Student: The target is a bacterial DUF2116 family Zn-ribbon domain-containing protein: MLILVNLVQVNHRREINCLECQEKLVGRRDQKFCCDYCRNTFNNRINEDANAIVRKINSILRKNRRILYKLNPNGKKTVHLIQLAELGFNFHYYTNSYSTKNGHQYFFCYDMGYRAIENQEFLLVHKQDYVS

The starting minibinder is: SLEKEIEKYEKLFEKYYNKIAKHFNRIIEGNPGLLTGKVGELGRDYDEKAAPMSDEEFVEFADIEQKELMKIVKKFRKIRKKLEKLLEEKAKQ

Tutor: All structures and binding effects here are computed, not measured.

Student: The first trial swaps binder Gln66 for leucine. Claim: Gln66Leu binds better than the start. Agree or disagree?

Tutor: Disagree; it is predicted to bind far worse. Gln66, in helix 3, hydrogen-bonds to the backbone of target Gly88 and Phe89. Leucine still touches that loop but cannot form those bonds, which probably explains the loss.

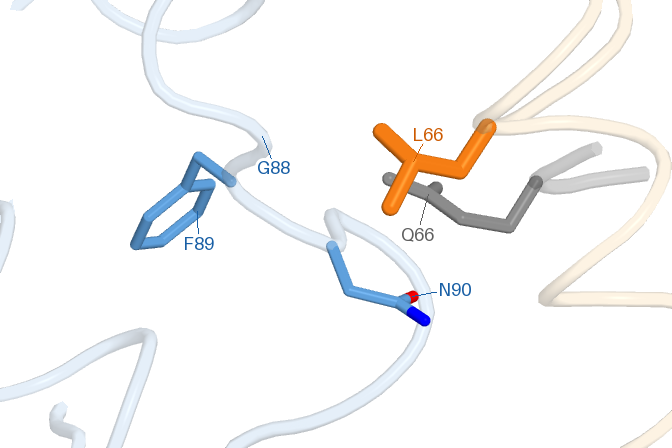
Gln66Leu, with the old side chain gray, the new one orange, and target Gly88, Phe89 and Asn90 blue. In every panel, a dashed line is a polar contact in that particular model; the text goes by what most predictions agree on, which may be fewer bonds.

Student: Is the Val73Leu variant a weaker or stronger partner for the target?

Tutor: Weaker, the prediction suggests. Both side chains rest against target Ala85 and Glu86 from helix 3, but the binder shifts. The longer leucine may fit this spot less comfortably.

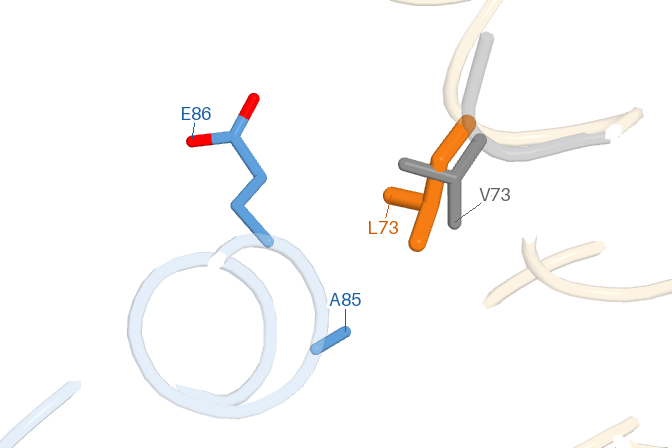
Val73Leu beside target Ala85 and Glu86, with the old binder overlaid on the new pose.

Student: After Val73Trp, how well does this binder bind?

Tutor: Far less well, as modelled. Tryptophan also reaches target Ile82, but the binder moves, and its Arg77 and Arg80 lose their bonds to target Glu86. Both swaps at 73 suggest there is little room for bulk.

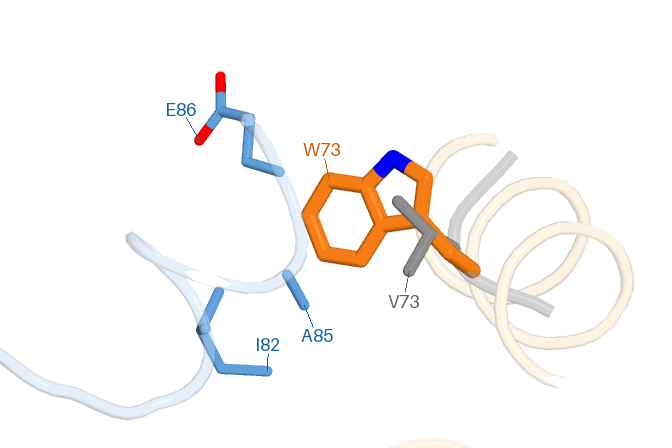
Val73Trp with target Ile82, Ala85 and Glu86.

Student: Would Ile27Thr disrupt binding?

Tutor: No, predicted binding looks undisturbed. Threonine keeps this helix 1 position against target Phe91 and His92, and in the shifted pose binder Asn31 hydrogen-bonds to target Tyr94. The start remains the running best.

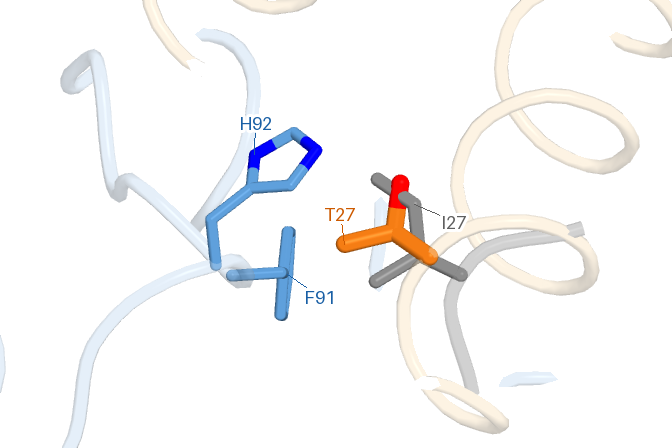
Ile27Thr beside target Phe91 and His92.

Student: Does Pro32Ile strengthen the binder's hold?

Tutor: Yes, computed binding strengthens, making this the running best. Pro32, in helix 1, has no stable contact, whereas isoleucine nestles against target Gln105 and Phe107. As the binder resettles, its Asn25 hydrogen-bonds to target Gln120 and its Asn31 to the backbone of target Phe91. Both the added nonpolar packing and the removal of a helix-straining proline could help.

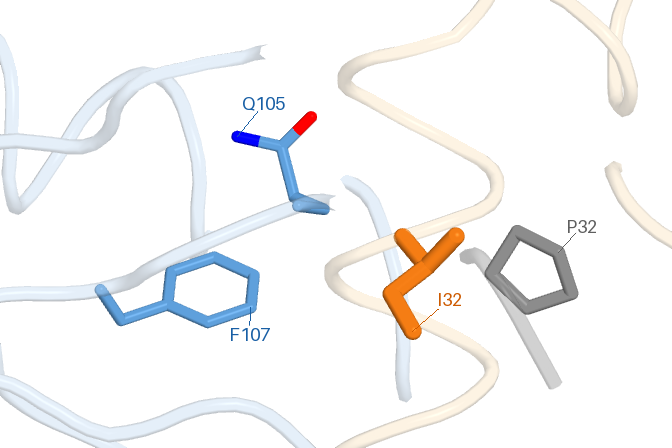
Pro32Ile with target Gln105 and Phe107, the old binder overlaid on the new pose.

Student: Claim: adding Gly40Thr improves on the running best. Agree or disagree?

Tutor: Agree, it is predicted to bind better, so the running best now carries Pro32Ile and Gly40Thr. Neither residue at this loop position touches the target steadily. The pose changes, though, and binder Tyr46 in helix 2 gains packing and a hydrogen bond with target His92. Threonine may act indirectly by restricting a flexible loop.

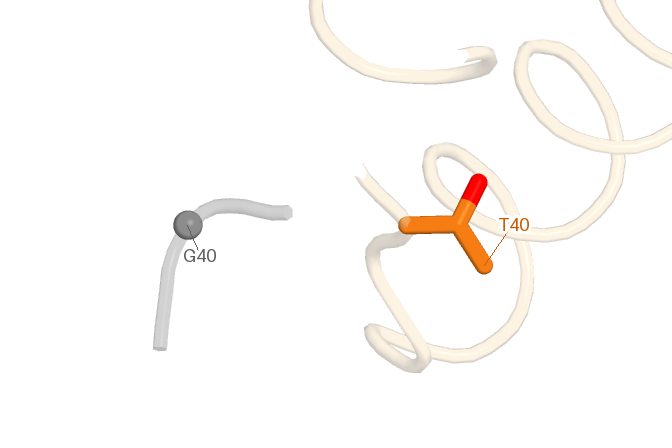
Gly40Thr, with the old binder overlaid on the new pose and no target residue close enough to draw.

Student: Does Gln66Ser make a weaker or stronger partner?

Tutor: Much weaker, by prediction. Serine hydrogen-bonds to target Asn90 but gives up the backbone bonds to Gly88 and Phe89, and binder Tyr46 and Met70 lose contacts too. Since leucine also falls short, this position seems to need both glutamine's reach and its polar tip.

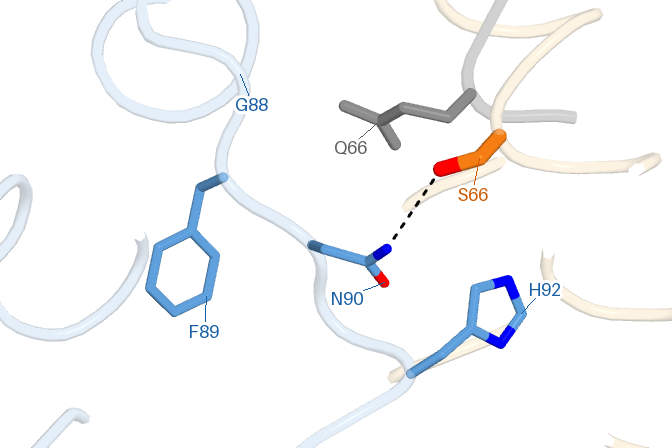
Gln66Ser with target Gly88, Phe89, Asn90 and His92.

Student: After Ile32Ser, how well does it bind?

Tutor: Far less well than before, the computation says. Serine only grazes target Gln105 and Phe107, where isoleucine sits snugly, and binder Asn25 loses its bond to target Gln120. This suggests that avoiding proline at 32 is not enough, and that isoleucine's nonpolar bulk matters.

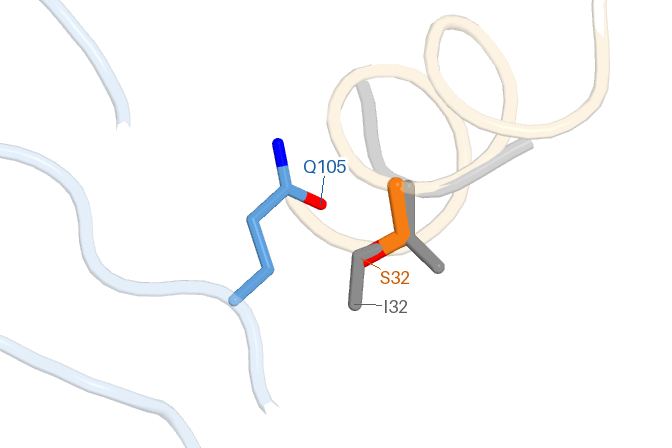
Ile32Ser near target Gln105, with the old binder overlaid on the new pose.

Student: Would Tyr17Thr disrupt binding?

Tutor: Yes, predicted binding suffers. Tyr17, in helix 1, lies against target His80 and Ile82 and hydrogen-bonds to the histidine. Threonine keeps only Ile82, presumably being too short to span both. New contacts from binder Ile20 and Ala21 apparently do not compensate.

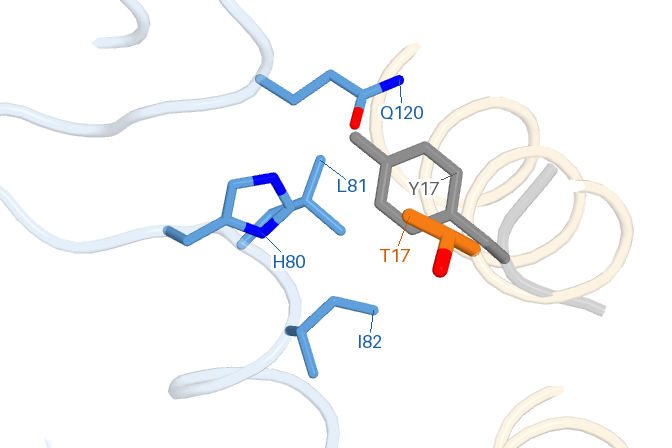
Tyr17Thr with target His80, Leu81, Ile82 and Gln120.

Student: Does Asn31Pro strengthen the hold on the target?

Tutor: No, modelled binding gets weaker. Asn31, in helix 1, leans on target Tyr94 and Phe107, and proline holds neither contact. Lacking a backbone amide hydrogen, proline may also distort the helix.

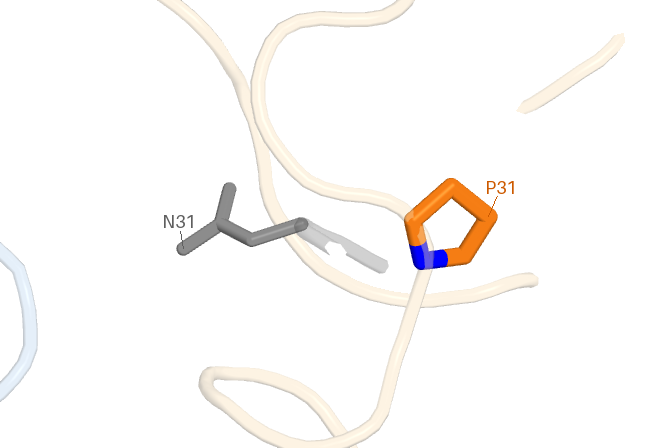
Asn31Pro, with the old binder overlaid on the new pose and no target residue in drawing range.

Student: Claim: the Asn25Pro variant binds better than the running best. Agree or disagree?

Tutor: Disagree; it is expected to bind far worse. The hydrogen bond to target Gln120 gives way to contact with target Phe91, the pose shifts, and binder Phe24 loses target Leu84 and Ala85. A proline within helix 1 plausibly unsettles its neighbours.

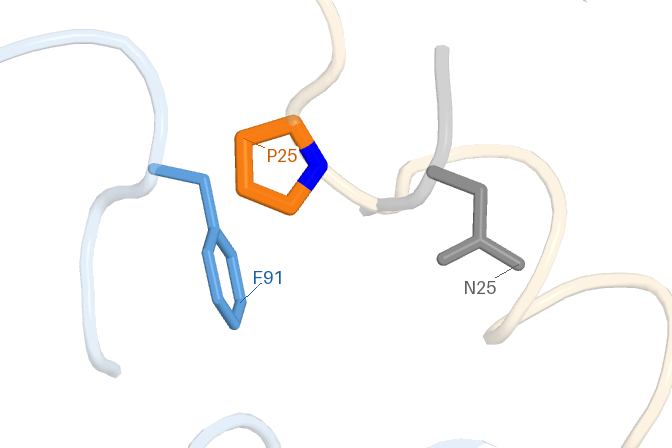
Asn25Pro beside target Phe91, with the old binder overlaid on the new pose.

Student: Is the Thr36Arg variant a weaker or stronger partner?

Tutor: Weaker, it appears from the prediction. Thr36, in helix 1, just brushes target Gln105, and arginine finds no lasting partner. That small change explains little, so the cost may lie elsewhere: binder Phe24 repacks, and binder Asn25 loses its bond to target Gln120.

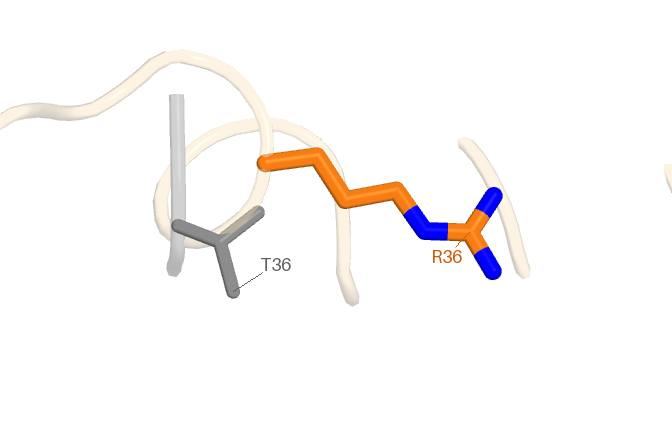
Thr36Arg, with the old binder overlaid on the new pose and no target residue near enough to show.

Student: After Asn25Ser, how well does this binder bind?

Tutor: About as well as before, by prediction, so the running best stands. Serine drops the hydrogen bond to target Gln120, but binder Tyr17 picks one up. Asn25's bond thus looks replaceable, which points to the backbone as proline's problem here.

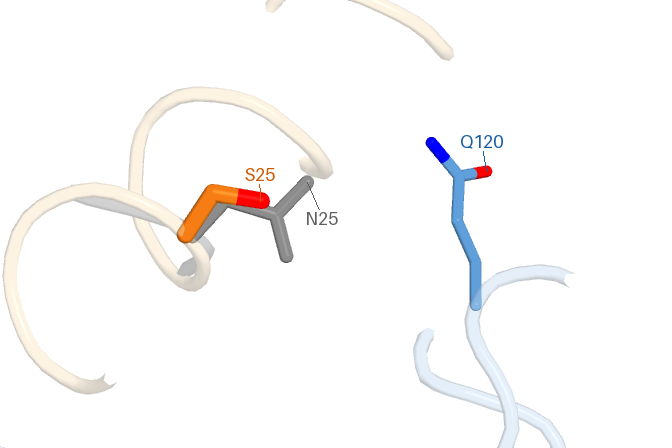
Asn25Ser near target Gln120.

Student: Would Asp55Lys disrupt binding?

Tutor: Yes, computed binding is badly disrupted. Asp55, in helix 3, only skims target Met1, and lysine makes no steady contact. Binder Tyr46 and Glu56 also lose target His92 and Ile53, respectively. Reversing the charge may matter, but the direct contacts do not explain so large a drop.

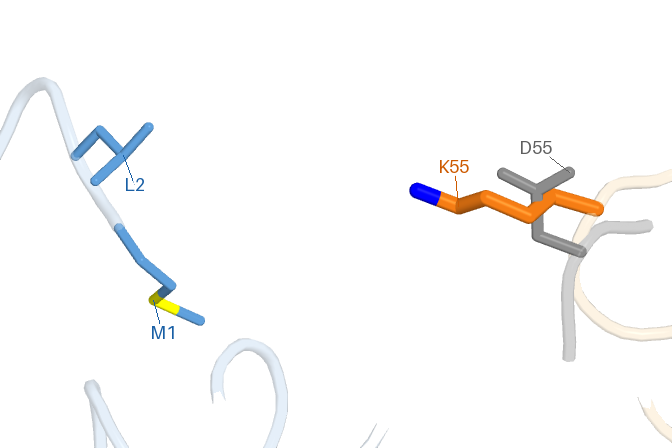
Asp55Lys with target Met1 and Leu2.

Student: Does Arg80Ala strengthen the binder's grip?

Tutor: No, predicted binding gets much weaker. Arg80, in helix 3, forms a salt bridge with target Glu86, which small, uncharged alanine cannot do. Binder Arg77 loses its bridge to the same glutamate, and binder Tyr46 lets go of target His92. Pairing that negative charge seems important.

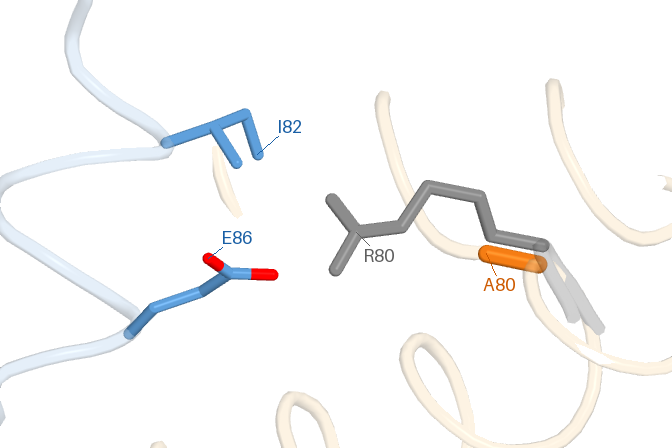
Arg80Ala with target Ile82 and Glu86.

Student: Claim: Glu56Asp makes a better binder than the running best. Agree or disagree?

Tutor: Disagree; modelled binding is worse. Glu56, in helix 3, rests on target Ile53, which aspartate hardly reaches, and binder Phe58 loses contact with target His92. The charge is unchanged, so length is the likely issue.

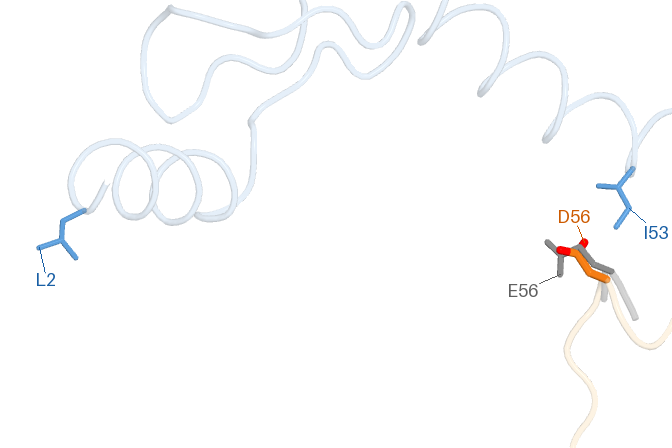
Glu56Asp with target Leu2 and Ile53.

Student: Is the Phe24Tyr variant a weaker or stronger partner?

Tutor: Apparently neither, going by the prediction, so the swap is not kept. Either ring sits on helix 1 among target Leu81, Leu84, Ala85 and Phe91. Tyrosine adds a hydrogen bond to the backbone of target Phe89, perhaps offset by the cost of burying a hydroxyl, or by binder Arg77 losing its salt bridge to target Glu86.

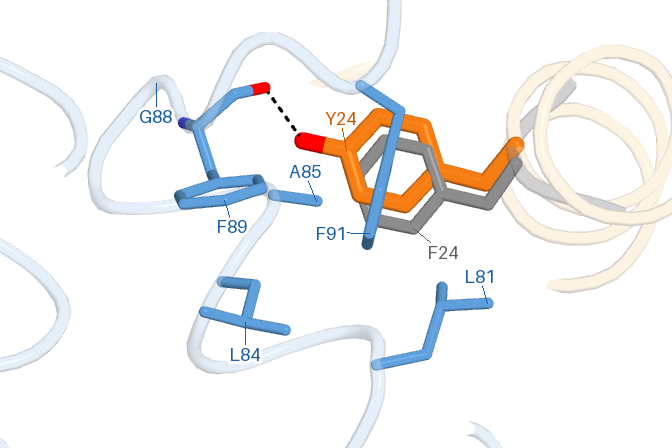
Phe24Tyr with target Leu81, Leu84, Ala85, Gly88, Phe89 and Phe91.

Student: Which design is best overall?

Tutor: The one carrying Pro32Ile and Gly40Thr, which is predicted to bind far better than the start and has a confidently modelled interface: SLEKEIEKYEKLFEKYYNKIAKHFNRIIEGNIGLLTGKVTELGRDYDEKAAPMSDEEFVEFADIEQKELMKIVKKFRKIRKKLEKLLEEKAKQ

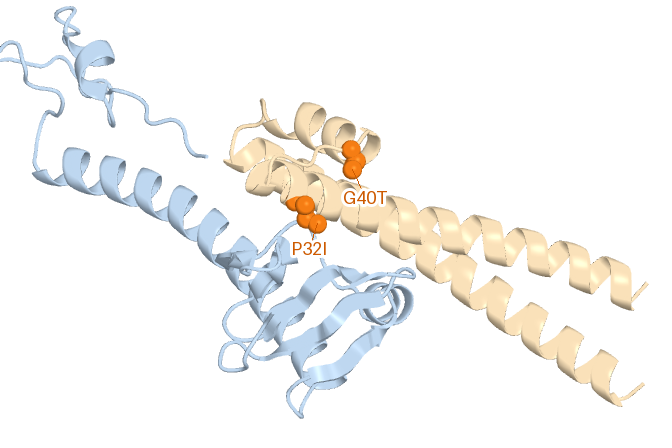
The whole complex, with the target pale blue, the binder pale orange, and the Pro32Ile and Gly40Thr side chains as orange spheres.

Student: So what does this target want from a binder?

Tutor: On binder helix 3, the predictions favor glutamine at 66 to bond with the backbone of target Gly88 and Phe89, arginine at 80 to pair with target Glu86, and compact valine at 73. They also prefer aspartate at 55, for unclear reasons, and glutamate's length at 56, against target Ile53.

On binder helix 1, they favor tyrosine at 17 for target His80 and Ile82, and nonpolar isoleucine at 32 for target Gln105 and Phe107. Either phenylalanine or tyrosine at 24 suits the hydrophobic patch around target Leu81 and Phe91, while serine at 25 and threonine at 27 are tolerated. In the binder's loop, threonine beats glycine at 40, possibly by helping Tyr46 meet target His92.

They argue against proline at binder positions 25, 31 and 32, extra bulk at 73, arginine at 36, lysine at 55, leucine at 66, and shorter side chains at 17, 32, 56, 66 and 80.